# Designing a minibinder for a DUF721 domain-containing protein

Our target is a DUF721 domain-containing protein from Selenomonadaceae.

Here is the target sequence: MMEKEWLLNNPHLTAEKMSPIEERIPAARAEVHEGLSRAKGILGEEGYKKYLAPLQNLAKSGTTLLVTVRTARERTMLVKECLPALKEAFGANVVKVVAV

And here is the starting binder: SEEEEERARALIRLLRRLLEQIIDQIDPEFIRRSGRPFFRLVVESVMDLARERGVEISPELERLLREEAEEVFEEAIERMRRENQ

This is the structural model for those sequences.
């Protein structure tokens, strides 16, 4: 039984096509935008487009970075391919990747 | 209004489900040591996404979301204490 509840266009749980992550992060979150920019420099344009642009959400507090993706496969790939880059780009001691 | 109240309850339910999914994917020791500030981060993320979609977050709704996150955290901690006995 699907237990998902719709909240007014529940966009982070919807299977809709999404714009690149940097277009979905509020401008007020400057630290996240700066981290995304640094991550692009580390991963290169293709790596960024493949692994980071399709993220559902990304948030940081202190040295902890929360990354949400849609599938367990995306989580596995991100952890395998991008964890060091994310730690470096965001100055994060802890990166938690969850599939929701 | 009824519509606003329904939207608020839906957002609170969404936050709870997200937090419970996160708990299932993160090691218990991290939750014990750093879960409270981490859950606050999740609340901020949910509010930002809602605001981007045009949902107005009143101070009262913000308070309820933060209270819900605290309740989920307390429930997780209590469950972990019971499991260690």
């Amino acid at each position: 039984m699907m237990e998902k509840e719709w909240l007014l266009n529940n966009p982070h749980l919807t299977a809709e096509k999404m714009s690149p992550i940097e277009e979905r992060i509020p401008a007020a979150r400057a630290e996240v935008h700066e981290g995304l920019s640094r991550a692009k420099g580390i991963l290169g344009e293709e790596g960024y487009k493949k692994y980071l642009a399709p993220l559902q959400n990304l948030a940081k507090s202190g040295t902890t970075l929360l990354v949400t993706v849609r599938t367990a496969r995306e989580r596995t790939m991100l952890v395998k391919e991008c964890l060091p880059a994310l730690k470096e780009a965001f100055g994060a001691n802890v990166v938690k990747v969850v599939a929701v | 209004s009824e519509e606003e109240e329904e939207r608020a309850r839906a957002l609170i339910r969404l936050l709870r489900r997200l937090l419970e999914q996160i708990i299932d994917q993160i090691d218990p020791e991290f939750i014990r040591r750093s879960g409270r500030p981490f859950f606050r981060l999740v609340v901020e993320s949910v509010m930002d996404l809602a605001r981007e979609r045009g949902v107005e977050i009143s101070p009262e709704l913000e308070r309820l979301l933060r209270e819900e996150a605290e309740e989920v955290f307390e429930e997780a901690i209590e469950r972990m204490r019971r499991e260690n006995q």

Every structure, and every verdict on whether a change helps, harms or maintains binding, is computed rather than measured.

## Where the binder crosses the target's strands

We begin with tryptophan in place of both Asp27 and Leu41 of the binder, and this variant is inferior to the starting design by the score. Asp27, in a loop, forms a salt bridge with the target's Lys96, while Leu41, on helix 2, rests against the target's Ala59, Lys60 and Ser61. The variant cannot be placed reliably on the target, so crowding by the large rings is only a guess. The starting design remains the incumbent, our best so far.

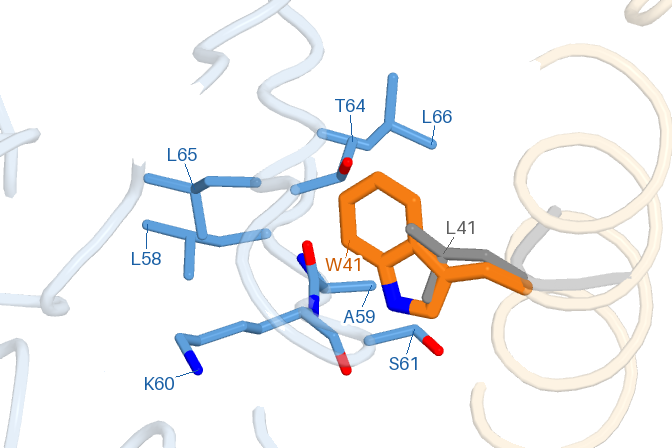
Tryptophan in place of Leu41 is overlaid on the earlier pose near target Ala59, Lys60 and Ser61, with the old side chain gray, the new one orange and the target's residues blue. Only one of the repeated predictions is pictured each time, with dashes for its possible hydrogen bonds; the description keeps to bonds found in a majority of the models.

Now take tryptophan in place of Gln25, with tyrosine in place of Leu41. By the score, this is also inferior. Gln25, on helix 1, hydrogen bonds to the target's Arg75 and Ala99 backbone and lies against its Val98. A tryptophan ring cannot copy an amide's pairing of donor and acceptor, but with two replacements and no trustworthy pose, we cannot assign blame.

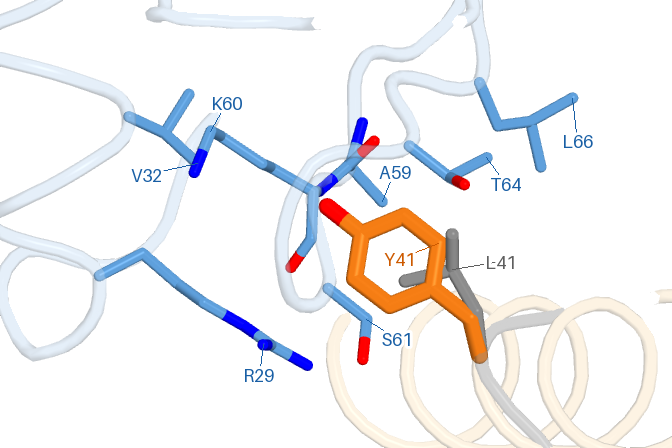
Tyrosine in place of Leu41 is overlaid on the earlier pose beside target Ala59, Lys60 and Leu66.

Lysine in place of Glu44 gives a variant that is far superior by the score, and it becomes the incumbent. The glutamate, on helix 2, only grazes the target's Arg29, whereas the lysine donates a hydrogen bond to the backbone of the target's Lys60. The binder shifts: Leu41 gains target Thr64 and Leu66, the Gln25 backbone bonds to target Arg75, and Phe38 leaves target Thr64. The benefit may come as much from this reseating as from the lysine's own bond.

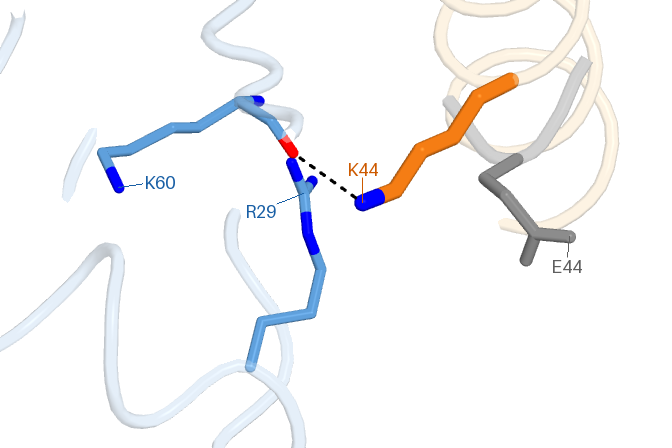
Lysine in place of Glu44 appears with target Arg29 and Lys60.

## Helix 1 and its neighbours

With tryptophan in place of Glu6 and asparagine in place of Arg17, both on helix 1, the variant is inferior by the score. Glu6 has a salt bridge to the target's Lys4, which the tryptophan trades for packing against the target's Met2 and Glu3. The pose moves, bringing the binder's Leu11 onto the target's Trp6. Position 17 has no lasting contact either way, but asparagine suits a helix poorly, so either replacement could be responsible.

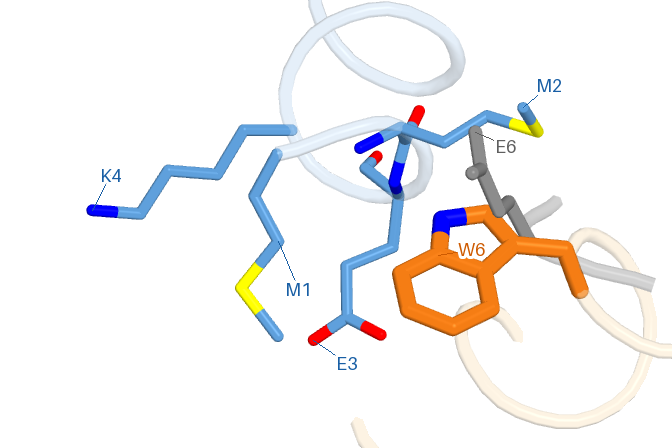
Tryptophan in place of Glu6 is shown beside target Met2, Glu3 and Lys4.

Next comes tryptophan in place of Gln25, together with aspartate in place of Lys44. The score marks this variant as far inferior. No dependable pose emerges, but we know what is removed: the glutamine side chain serving target Arg75 and Ala99, and the lysine bonded to the target's Lys60 backbone. A charged aspartate cannot donate that bond.

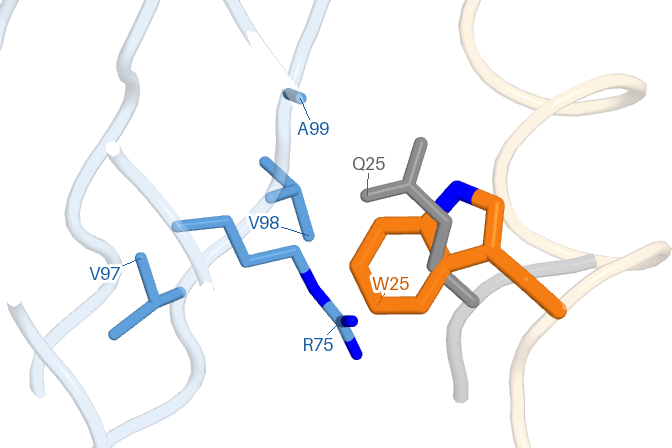
Tryptophan in place of Gln25 is overlaid on the earlier pose near target Arg75, Val98 and Ala99.

Glycine in place of Leu18, with leucine in place of Phe38, is far inferior by the score too. On helix 1, Leu18 leans on the target's Val100, which glycine scarcely reaches. On helix 2, Phe38 spans the target's Leu66 and Lys96, and leucine keeps only Leu66. The binder slides, and its Lys44 loses the backbone bond. Thinner packing and glycine's tendency to loosen a helix are both plausible causes.

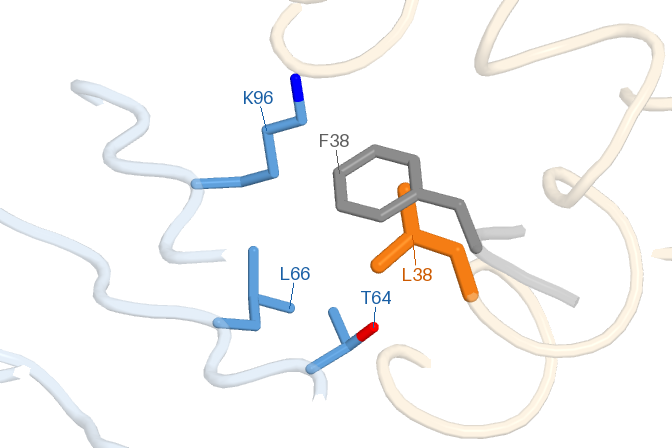
Leucine in place of Phe38 is drawn with target Thr64, Leu66 and Lys96.

## Around the target's Arg29 and Lys96

Consider glutamine in place of Asp48 and methionine in place of Leu49, neighbours on helix 2. This variant is superior by the score, and both replacements pass into the incumbent. At position 48, a salt bridge with the target's Arg29 becomes a hydrogen bond with some packing. Methionine, like leucine, sits against the target's Asn57. Elsewhere, the binder's Ser45 adds a backbone hydrogen bond to that asparagine, and its Arg53 meets target Leu13. Neither replacement can claim the credit alone.

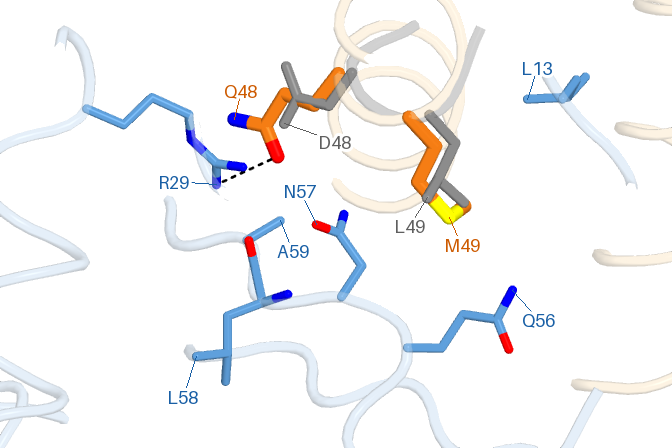
Glutamine in place of Asp48 and methionine in place of Leu49 appear with target Arg29, Gln56 and Asn57.

Put glutamate in place of Phe30, and the result is far inferior by the score. The ring, on helix 2, covers the target's Val94 and Lys96. Glutamate makes a salt bridge with that lysine but gives up the packing, and the binder's Ile26 loses touch with the lysine as well. Remember that lysine has a long hydrocarbon stem: this patch seems to reward nonpolar cover more than a matching charge.

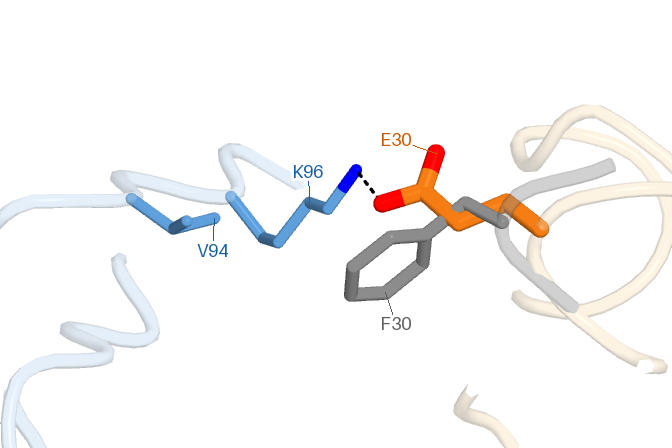
Glutamate in place of Phe30 is shown with target Val94 and Lys96.

Alanine in place of Leu18, combined with aspartate in place of Gln48, proves superior by the score, and we carry both forward. Alanine only brushes the target's Val100, where leucine makes real contact. The restored aspartate recovers its salt bridge to target Arg29, packs against it and hydrogen bonds to target Asn57, although the binder's Ser45 loses its backbone bond there. We cannot separate the two effects, but a large side chain at position 18 appears dispensable.

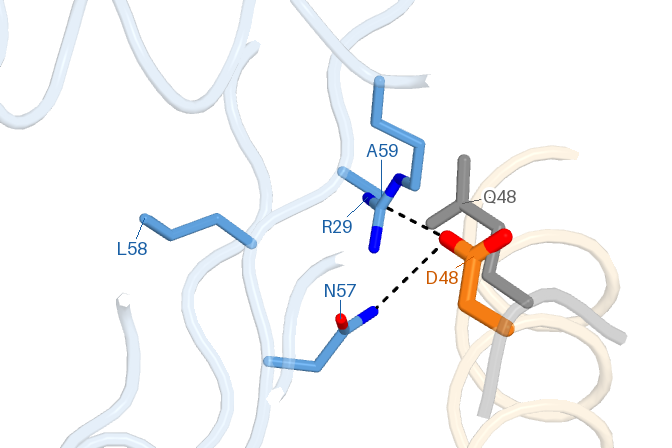
Aspartate in place of Gln48 is drawn beside target Arg29 and Asn57.

## Facing the target's Arg75, Val98 and Asn57

Here we have glutamate in place of both Gln25 and Val55, and by the score the variant is far inferior. Glu25 forms a salt bridge with the target's Arg75, but lacks glutamine's packing on target Val98 and Ala99 and its bond to the Ala99 backbone. The pose shifts. Val55, in a loop, has only a glancing contact with target Trp6, and its replacement has no steady partner. A charge pair may be poor compensation for the glutamine's network.

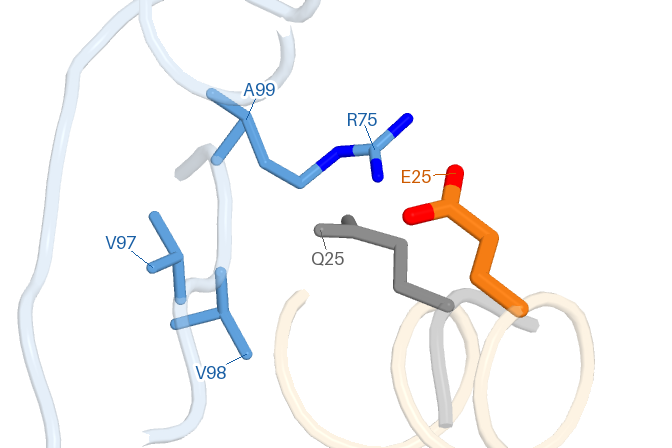
Glutamate in place of Gln25 appears with target Arg75, Val98 and Ala99.

Tyrosine in place of both Ser45 and Arg53, on helix 2, comes out far inferior by the score. Ser45 hydrogen bonds to the target's Asn57. The tyrosine instead spreads over target Asn57, Ala59, Leu66 and Thr68, bonding to the threonine, while the binder's Asp48 loses its own bond to Asn57. At position 53, packing on target Trp6 disappears, along with a close approach to the like-charged target Arg70. The broader contact at position 45 may not repay the lost bonds and packing.

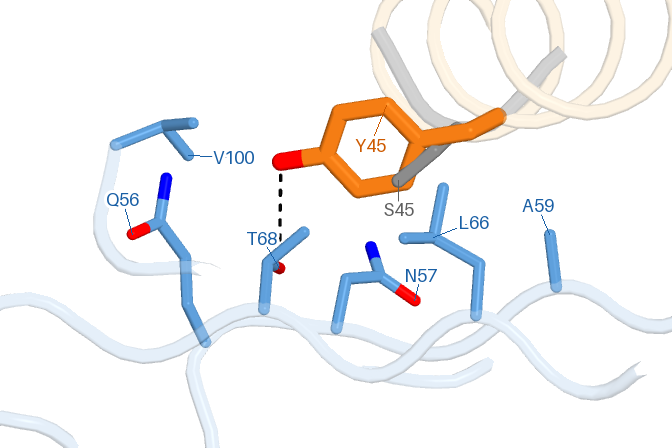
Tyrosine in place of Ser45 is shown among target Asn57, Ala59, Leu66 and Thr68.

Now we put serine in place of Gln25 and aspartate in place of Ile26. By the score, this is far inferior to the incumbent. The short serine bonds to the target's Lys96 and abandons its Arg75, Val98 and Ala99. In the loop, Ile26 lies against that same lysine, but aspartate finds no stable partner despite its opposite charge. The binder moves, and new packing along helix 1 apparently fails to make up the difference.

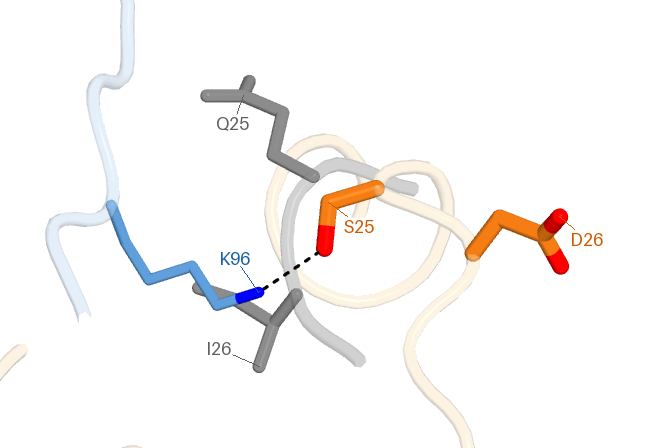
Serine in place of Gln25 and aspartate in place of Ile26 appear near target Lys96, with the old binder overlaid on the new pose.

A variant with lysine in place of both Ile22 and Glu52 is likewise far inferior by the score. Ile22, on helix 1, nestles against the target's Val98 and Val100, and Glu52, on helix 2, lies along the target's Arg24. The variant's placement is too uncertain to read. Still, we can suspect trouble from one positive charge facing valines and another facing an arginine.

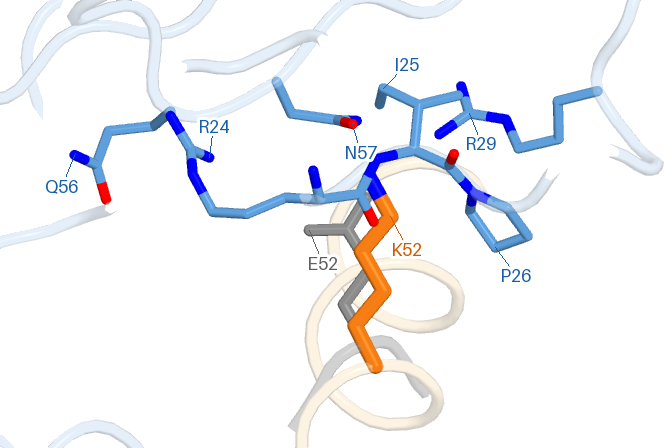
Lysine in place of Glu52 is overlaid on the earlier pose near target Arg24, Pro26 and Arg29.

## The far end of helix 2

Tyrosine in place of Asp48 is about level with the incumbent by the score, so the aspartate stays. The salt bridge to target Arg29 and the bond to target Asn57 give way to ring packing on the target's Arg29 and Ala59, and the binder's Ser45 regains its backbone bond. Because this replacement comes alone, it suggests that the salt bridge can be exchanged for other contacts.

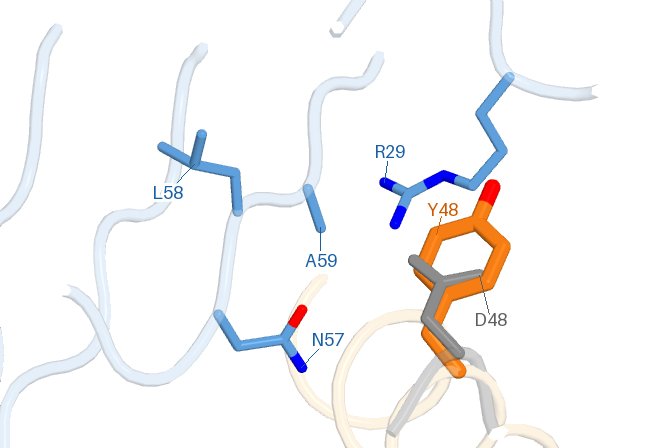
Tyrosine in place of Asp48 is drawn with target Arg29, Asn57 and Ala59.

With valine in place of Ile22 and leucine in place of Met49, the score is essentially unchanged, and the incumbent stands. Valine keeps the target's Val98 but loses its Val100, which the binder's Gln21 picks up. Leucine keeps the target's Gln56 and Asn57 but loses its Thr68. These conservative nonpolar replacements seem tolerated together, perhaps because neighbours compensate.

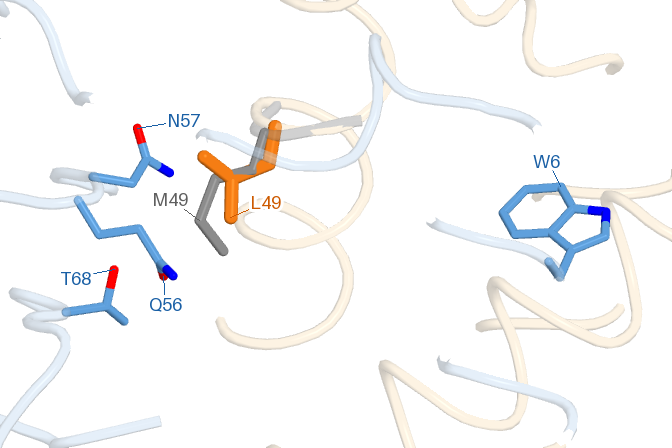
Leucine in place of Met49 appears with target Gln56, Asn57 and Thr68.

Glutamine in place of both Asp48 and Met49 makes a variant that is far inferior by the score. It removes the salt bridge to target Arg29 and the methionine lying across target Gln56, Asn57 and Thr68, and no convincing pose is found. Since an earlier incumbent carries Gln48, suspicion falls on a polar side chain at position 49, although that is not tested alone.

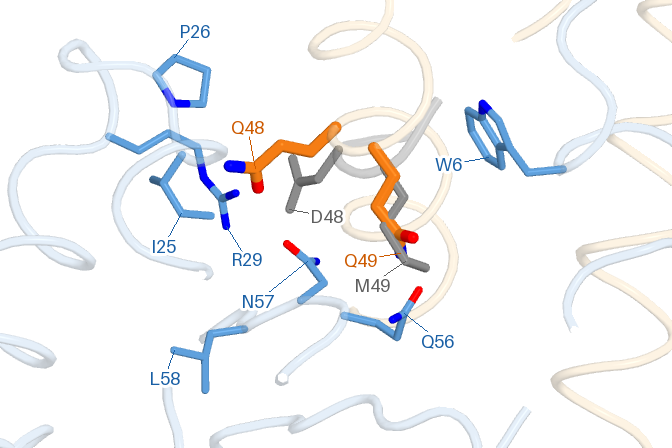
Glutamine in place of both Asp48 and Met49 is overlaid on the earlier pose near target Arg29, Gln56 and Asn57.

Take methionine in place of Glu3 and leucine in place of Glu52: the pair is inferior by the score. Position 3, on helix 1, makes no persistent contact in either form. Glu52 rests on the target's Arg24, whereas leucine only skims that arginine and the target's Gln56 and Asn57. Farther off, the binder's Gln25 loses its backbone bond and packing with target Arg75. Losing negative charge near the target's arginines may contribute.

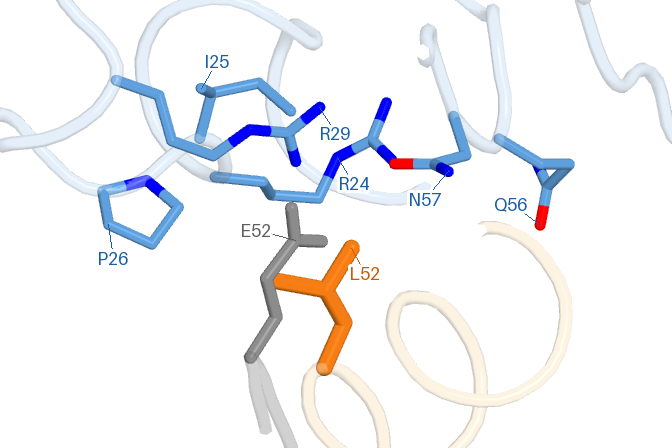
Leucine in place of Glu52 is shown beside target Arg24, Gln56 and Asn57.

## The whole interface

Our best design carries alanine in place of Leu18, lysine in place of Glu44 and methionine in place of Leu49, with Asp48 restored. It is far superior to the start by the score, and its interface is predicted with confidence.

Here is its sequence: SEEEEERARALIRLLRRALEQIIDQIDPEFIRRSGRPFFRLVVKSVMDMARERGVEISPELERLLREEAEEVFEEAIERMRRENQ

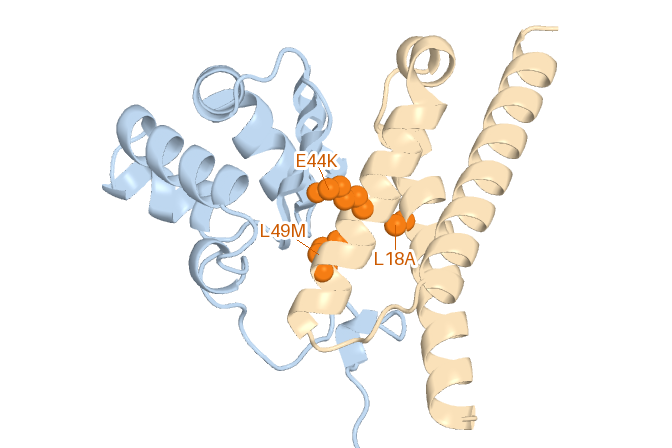
The final complex shows the target in pale blue, the binder in pale orange and the side chains that differ from the start as orange spheres.

So what does this target want? The predictions favor nonpolar cover for its strands: binder Ile22 on target Val98 and Val100, binder Ile26, Phe30 and Phe38 around target Lys96, and binder Leu41 and Val42 on target Leu66. Position 49 seems to suit methionine or leucine, and position 18 can be as small as alanine.

Around that packing, they favor hydrogen bonds from the binder's Gln25 to target Arg75 and Ala99, from its Ser45 to target Asn57, and from its Lys44 to the target's Lys60 backbone. That lysine is the only gain traced to a single replacement. Position 48 accepts aspartate or tyrosine against target Arg29, and glutamate appears preferable at position 52, beside target Arg24.

The clearest thing to avoid is trading the binder's Phe30 for a negative charge. With less certainty, because those replacements come in pairs, the predictions also disfavor replacing Gln25, putting large rings at positions 41 or 45, and making positions 22, 26 or 49 polar. On this surface, a new salt bridge is not expected to strengthen binding if it costs the packing already there.